A nanobody against a Bacillales peptidylprolyl isomerase

The starting design was a nanobody that sat with its three binding loops, CDR1, CDR2 and CDR3, against strands and loops near the C-terminus of a peptidylprolyl isomerase from Bacillales.

The target sequence: MKRLFTLMLVAGILLAACNSSQLSISELESVPSKVQDVINSDSTLQMITSGEKNTYIVFHSTEEVSVELEVTENILNIKINTTNRGNTELKQYVYQLHGEDSEHDTINVLVNGENAPFDGGMTIL

The starting nanobody: QVQLVESGGGLVQAGGSLRLSCAASGSIGSIYIMGWYRQAPGKQRELVAAIDSDDRTIYADSVKGRFTISRGNAKNTVYLQMNSLSVEDTAVYYCAAFVQKDDDDDDGGQVKQYWGQGTQVTVSS

A model of the two together, with the target as the first chain:
């Protein structure tokens, strides 16, 4: 028991060190023109992807937006939270996903805890 | 559930051609993207080509000019024409589809990836 546990601990550490990709999401300050050209300005939520780790999430809101990721089993949850600051101007928020090599097969967007569809669709660059 | 069935793989000499096909069936919702990925022994799975619902296409740099993705008359079928094959194209080729599911309370909250079983392509020198 103790010796088997020790060996598994060492193997676990080595495997963790070899797992180089972690999912993260960041807001783009400057949107590449190729991405901008395919944004559906009339939609609330759109995905834009090249299929090779260049995936963008586009969200339009009058409110202040924050985003975080949560992985549950095989689902990548993109959690969008909005905060009313009294602003009435519709703003375009563009986020880039990093490290999409993870083992998820499902993407789910939650806006203030509620499932949200990609009403702008999924666009290939 | 969406089911993807590939066909057209096999053994071919370098410089030759193959045509892969993939048909999606089952509970077909909104299929946003269909495409081809490949995995060679000891390598990570990589995108080869994809097509979206607006007929936009993307190709891996290694296949541009040699491979062509197209959609069949029914929008649930895609083809990959592979010309000028080389040994480096040897891999298992997988069909993939990105489908918006409606199994949540708020229809279209999740995008799920579906994968075929794969078809072997072997290019002999």
């Amino acid at each position: 028991m103790k010796r088997l546990f020790t060996l598994m601990l060492v193997a676990g550490i080595l495997l963790a060190a070899c797992n180089s990709s972690q999912l993260s999401i960041s807001e783009l300050e400057s949107v590449p023109s190729k991405v901008q050209d395919v944004i559906n300005s009339d939609s609330t939520l759109q995905m834009i992807t090249s299929g090779e780790k260049n995936t963008y999430i586009v969200f339009h809101s009058t409110e202040e937006v924050s985003v975080e990721l949560e992985v549950t089993e095989n689902i990548l949850n993109i959690k969008i939270n909005t905060t009313n600051r009294g602003n009435t101007e519709l703003k375009q928020y563009v986020y880039q996903l990093h490290g999409e090599d993870s083992e998820h097969d499902t993407i789910n967007v939650l806006v203030n805890g509620e499932n949200a569809p990609f009403d702008g669709g999924m666009t290939i660059l | 559930q969406v089911q993807l069935v590939e066909s057209g793989g096999g053994l071919v000499q370098a410089g030759g051609s193959l045509r892969l096909s993939c048909a999606a069936s089952g509970s077909i919702g909104s299929i946003y993207i269909m495409g081809w990925y490949r995995q060679a022994p000891g390598k990570q799975r990589e995108l080869v080509a994809a097509i979206d619902s607006d007929d936009r296409t993307i190709y891996a740099d290694s296949v541009k000019g040699r491979f062509t993705i197209s959609r069949g008359n029914a929008k649930n079928t895609v083809y990959l024409q592979m010309n000028s094959l080389s040994v480096e194209d040897t891999a298992v080729y997988y069909c993939a589809a990105f489908v918006q599911k409606d199994d949540d309370d708020d229809d279209g909250g999740q995008v799920k990836q579906y994968w075929g079983q794969g078809t072997q392509v072997t290019v002999s020198s």

Residues are numbered sequentially along each chain, not by an antibody scheme. In CDR1, Tyr32 and Ile33 lay against the target's Met122, and in CDR2, Asp52 hydrogen-bonded to the backbone of target Ile124. CDR3 ran alongside a target strand, its Val111 and Gln113 pairing backbone to backbone with target Ile107 and Asp105. All structures and binding changes here were computed from modelled interfaces, not measured. Each variant was built on the best design so far, called the baseline, and compared with it.

Given Ile33 to Tyr, Asp104 to His, Asp106 to Gln and Gly109 to Phe, the first variant was expected to fall short of the baseline in binding. Tyr33 kept the old contacts with target Met122 and Ile124 and added Thr49, while the other new side chains made little or no contact. Binder Gln100 lost its hydrogen bond to the backbone of target Phe118, a possible cost that could not be traced to any one substitution.

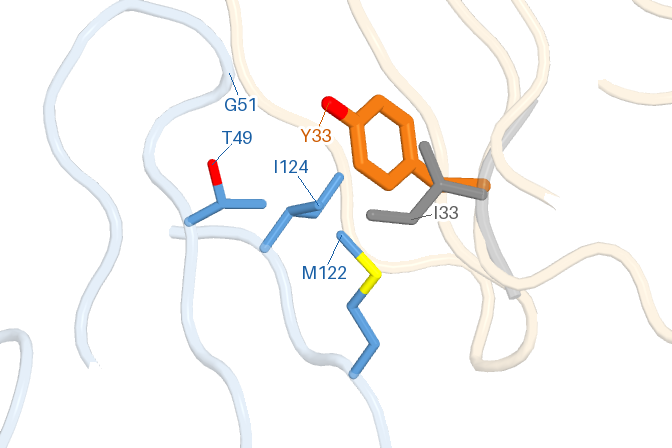
Ile33 to Tyr near target Thr49, Gly51, Met122 and Ile124, with the old side chain gray, the new one orange and target residues blue. Only one of the repeated predictions is pictured each time, with dashes for its possible hydrogen bonds; the text follows the consensus of the predictions, so the two can differ.

Predicted binding after Asp52 to Tyr was weaker. The aspartate had rested on target Ile124 and bonded to its backbone, whereas the tyrosine only grazed Met122, Thr123 and Ile124. A short carboxylate is well suited to accepting a backbone hydrogen bond, and new contacts elsewhere apparently did not make up for its removal.

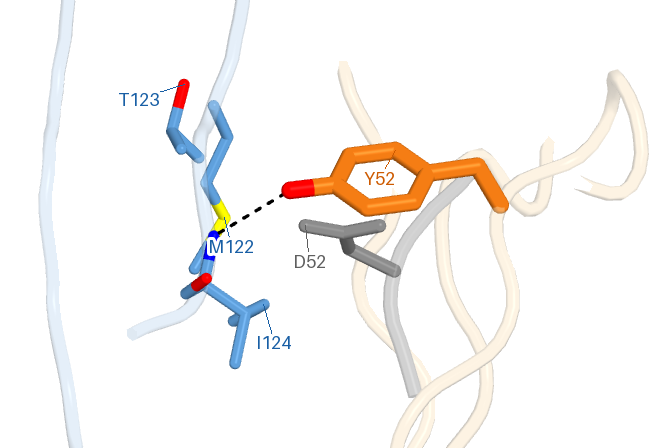
Asp52 to Tyr beside target Met122, Thr123 and Ile124.

With Val99 to Ile installed, the nanobody was predicted to be a superior binder, and it became the baseline. This CDR3 valine had made no lasting contact, and the isoleucine only brushed target Met122. Binder Ile31 gained contact with that methionine as Tyr32 and Phe98 lost it. The extra carbon may have adjusted how the loops packed, but the contacts did not clearly explain the gain.

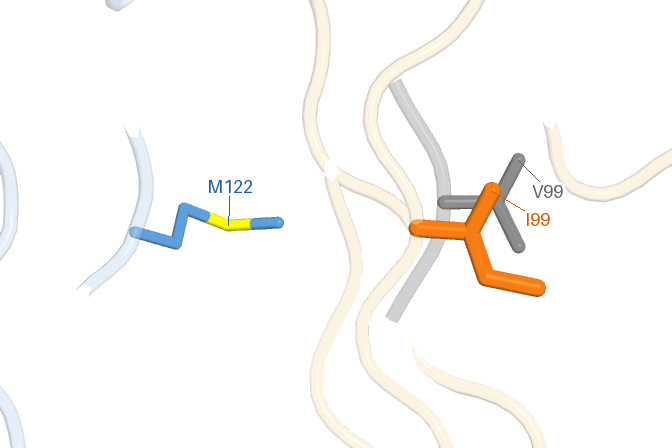
Val99 to Ile near target Met122.

Upon changing Ile33 to Gln, Gln100 to Trp, Gly109 to Phe and Val111 to Arg, the complex was predicted to form far less readily. Val111 had paired with the backbone of target Ile107 and nestled against Phe118 and Met122. In a different pose, Arg111 formed a salt bridge with target Glu100, and Phe109 took over the backbone pairing. Gln33 loosened its hold on target Met122, and Trp100 lacked the glutamine's bond to Phe118. Bringing polar side chains to a hydrophobic patch plausibly contributed.

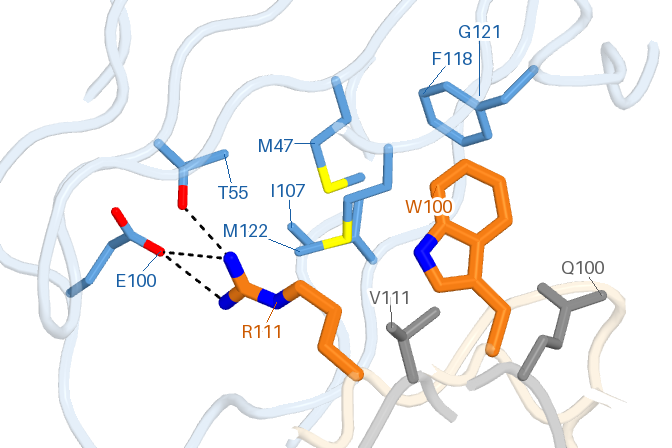
Val111 to Arg and Gln100 to Trp, with the designs overlaid, among target Met47, Thr55, Glu100, Ile107, Phe118 and Met122.

Given Ser30 to Arg, the variant was expected to surpass the baseline in binding, and the substitution was carried forward. The CDR1 serine had no stable contact, but arginine hydrogen-bonded to the backbone of target Phe118, probably because its length put a donor within reach of the carbonyl. Binder Tyr32 also settled against target Phe118, Gly121 and Met122, although some packing elsewhere was lost.

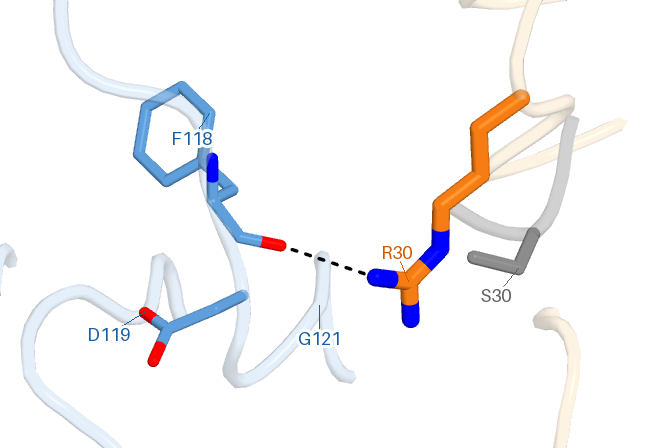
Ser30 to Arg, with the designs overlaid, near target Phe118, Asp119 and Gly121.

Computed binding after Ile51 to Phe, Asp52 to Tyr, Ile58 to Ala and Val111 to Ile was far weaker. Ile111 preserved the valine's interactions, and this time Tyr52 kept the bond to target Ile124. However, Phe51 made no lasting contact, and Ala58 gave up the packing against target Ser50 and Ile124. The pose shifted, and binder Arg30 and Tyr32 both let go of target Phe118, suggesting that the combination disturbed even a loop it left unchanged.

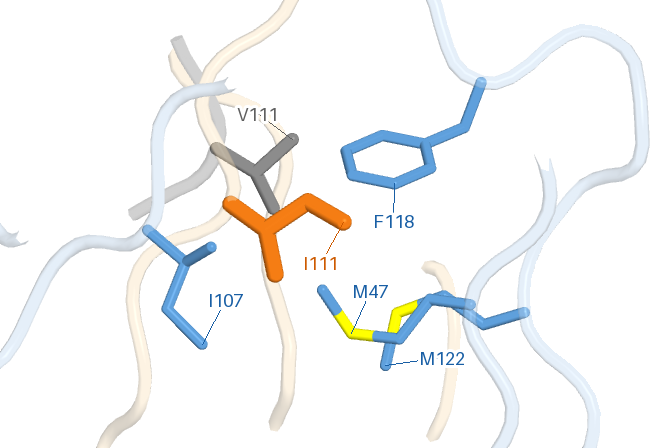
Val111 to Ile among target Met47, Ile107, Phe118 and Met122.

With Ile33 to Val, Gln100 to Met, Gln110 to Thr and Lys112 to His, the nanobody was modelled as a roughly equivalent binder, so the baseline stayed. Val33 kept target Ile124 but lost Met122, and Met100 remained peripheral. Thr110 and His112 formed hydrogen bonds to target Asn108 and Thr106, where their predecessors had simply leaned on that stretch. Gains and losses may have cancelled.

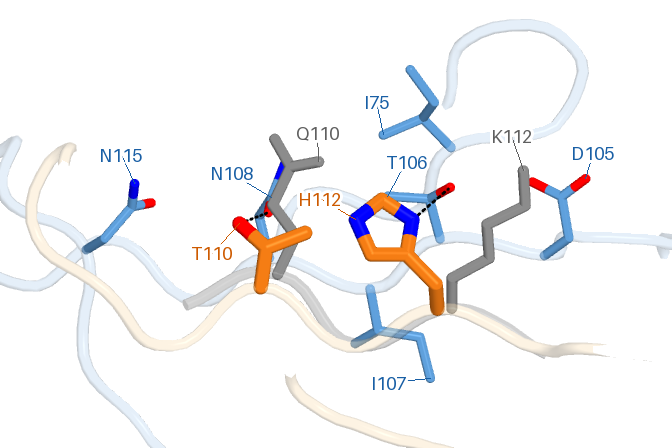
Gln110 to Thr and Lys112 to His along target Asp105, Thr106, Ile107 and Asn108.

Upon changing Gly109 to Tyr, the complex was predicted to form about as readily, and the substitution was not kept. The glycine had no steady partner, while the ring lay across the target loop of Asn115, Ala116 and Pro117. The site evidently had room for an aromatic group, but the extra contact brought no clear advantage.

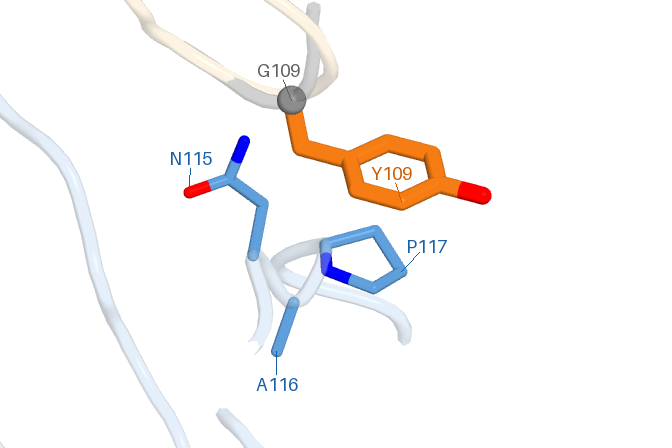
Gly109 to Tyr beside target Asn115, Ala116 and Pro117.

Given Arg30 to Leu, Tyr32 to Ile, Asp52 to Leu and Gln110 to Asn, the variant was expected to bind far more weakly than the baseline. It could not be placed reliably on the target, so its contacts were unknown. Leucine side chains cannot make the hydrogen bonds that Arg30 and Asp52 had made to target Phe118 and Ile124, which was a likely part of the cost.

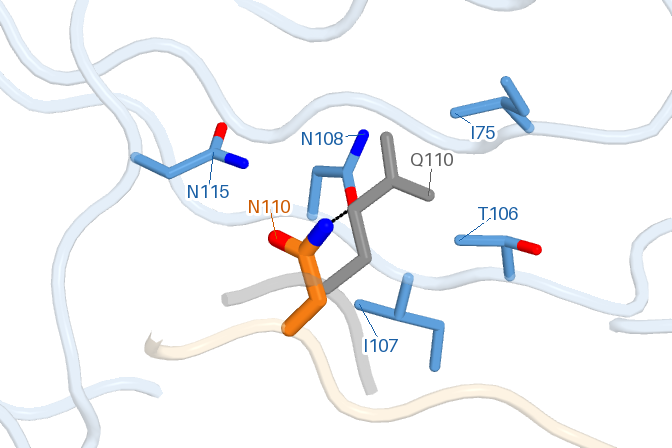
Gln110 to Asn with target Ile75, Thr106, Ile107, Asn108 and Asn115.

Predicted binding after Arg56 to Met was far weaker. This CDR2 arginine had lain along target Thr123 and Ile124, and methionine only skimmed Ile124. The lost packing seemed modest for so large an effect. The positive charge may also have mattered near the target's C-terminus, though no salt bridge was seen.

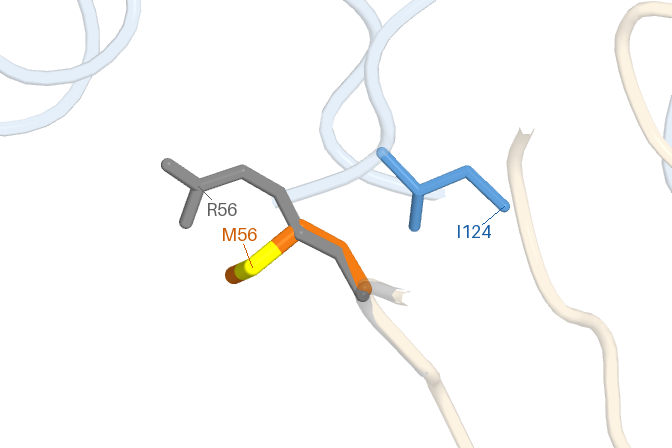
Arg56 to Met, with the designs overlaid, beside target Ile124.

With Asp52 to Ile, Arg56 to Val, Thr57 to Tyr and Gly108 to Tyr installed, the nanobody was predicted to be a far inferior binder. No trustworthy pose emerged. In the baseline, Asp52 and Arg56 had held target Ile124, Thr57 had grazed it, and the Gly108 backbone had bonded to target Asn115. The result fitted the earlier single substitutions at 52 and 56, without isolating either.

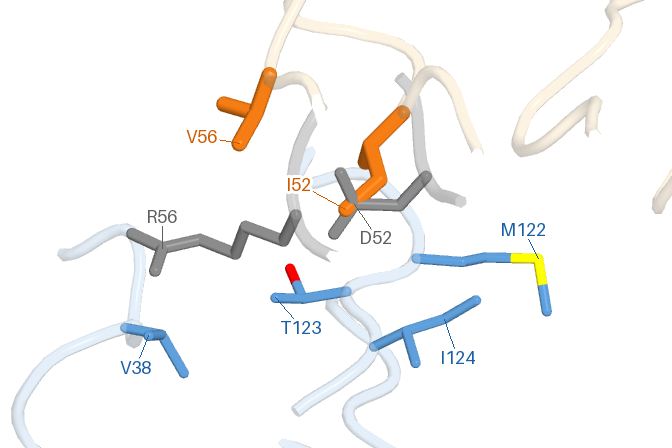
Asp52 to Ile and Arg56 to Val with target Val38, Met122, Thr123 and Ile124.

Upon changing Tyr32 to Phe, Ala50 to Met, Thr57 to Phe and Lys112 to Tyr, the complex was expected to form far less readily. Phe32 kept target Gly121 and Met122 but lost Phe118, and Tyr112 lay on target Thr106 instead of Asp105. The larger residues at 50 and 57 still hardly reached target Ile124. Binder Arg30 and Gly108 lost their hydrogen bonds, perhaps outweighing the one Gln100 regained to target Phe118.

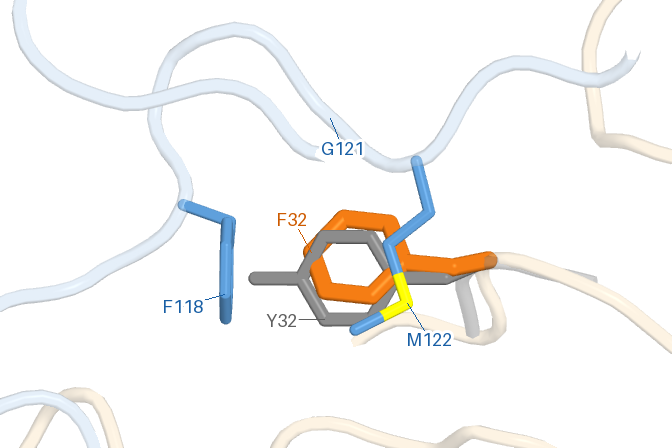
Tyr32 to Phe near target Phe118, Gly121 and Met122.

Given Ile58 to Asp, Phe98 to Asn, Gly109 to Tyr and Gln113 to Leu, the variant was expected to surpass the baseline in binding, and all four were carried forward. Asp58 traded packing on target Ser50 and Ile124 for a hydrogen bond to the Gly51 backbone. Leu113 kept the backbone pairing with target Asp105 and added a hydrophobic contact with Ile13. Asn98 still touched target Met122, and Tyr109 again covered Asn115 to Pro117. Since Tyr109 alone had been neutral, the gain probably required at least one of the others.

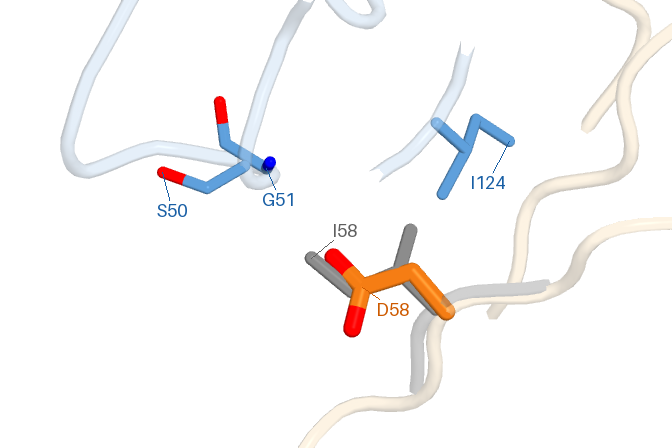
Ile58 to Asp near target Ser50, Gly51 and Ile124.

Modelled binding after Leu113 to Pro was weaker. Proline touched target Asp105 but lost both the backbone bond to it and the contact with Ile13, and the pose shifted. Glutamine and leucine had each supported that bond, so proline's missing amide hydrogen and constrained backbone were likely causes.

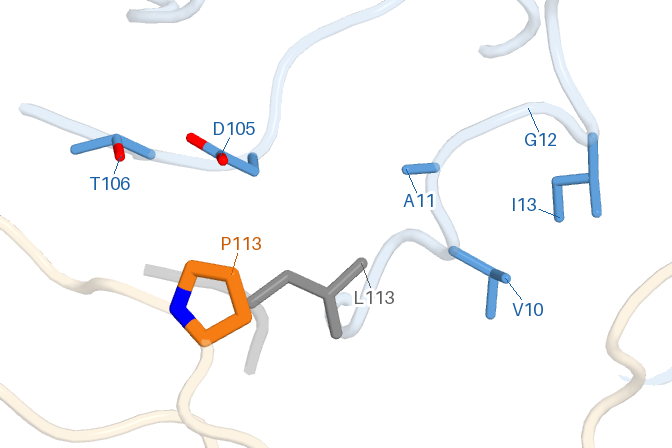
Leu113 to Pro near target Ile13, Asp105 and Thr106.

With Gln100 to Lys, Tyr109 to Phe, Val111 to Tyr and Lys112 to Tyr, the nanobody was predicted to be a much poorer binder. Its position on the target was too uncertain to read contacts from. Val111 had fitted against target Phe118 and Met122, and Lys112 against Asp105. Two bulky rings may have crowded this stretch, although no substitution was tested separately.

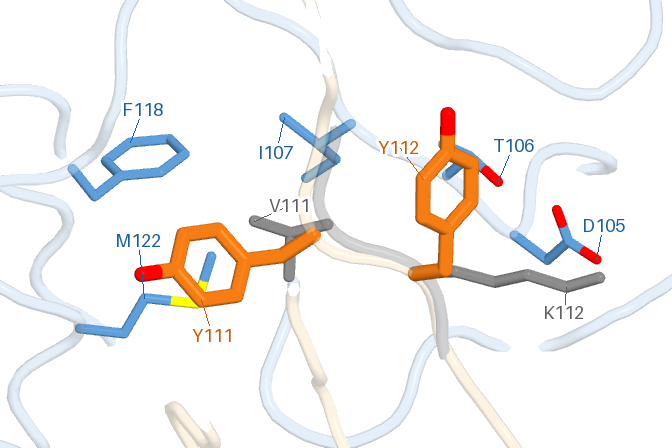
Val111 to Tyr and Lys112 to Tyr, laid onto the baseline pose, with target Asp105, Thr106, Ile107, Phe118 and Met122.

The best design overall combined Ser30 to Arg, Ile58 to Asp, Phe98 to Asn, Val99 to Ile, Gly109 to Tyr and Gln113 to Leu. It was predicted to bind far better than the start, with a confidently modelled interface.

Its sequence: QVQLVESGGGLVQAGGSLRLSCAASGSIGRIYIMGWYRQAPGKQRELVAAIDSDDRTDYADSVKGRFTISRGNAKNTVYLQMNSLSVEDTAVYYCAANIQKDDDDDDGYQVKLYWGQGTQVTVSS

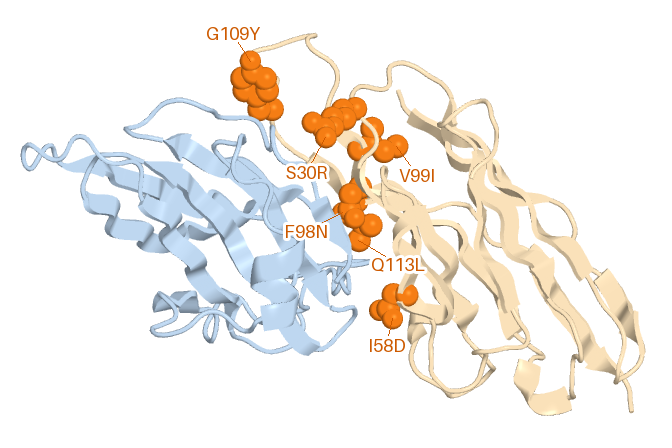
The final complex, with the target pale blue, the binder pale orange and side chains that differ from the start as orange spheres.

The predictions favored a binder that covered the target's hydrophobic Phe118, Met122 and Ile124 while hydrogen-bonding to the surrounding backbone. In CDR1, that meant a long donor at Arg30, with Tyr32 and Ile33 supplying the packing. In CDR2, it meant a short acceptor at Asp52 and an arginine at 56. In CDR3, it meant isoleucine at 99, a compact hydrophobic residue at 111, and backbones at 111 and 113 free to pair with the target. Asp58 and Leu113 were favored only as part of a group, while position 109 accepted either glycine or tyrosine.

The predictions argued against tyrosine at 52, methionine at 56 and proline at 113. Less directly, they also argued against aliphatic replacements for Arg30 and Asp52, and against charged or aromatic side chains at 111.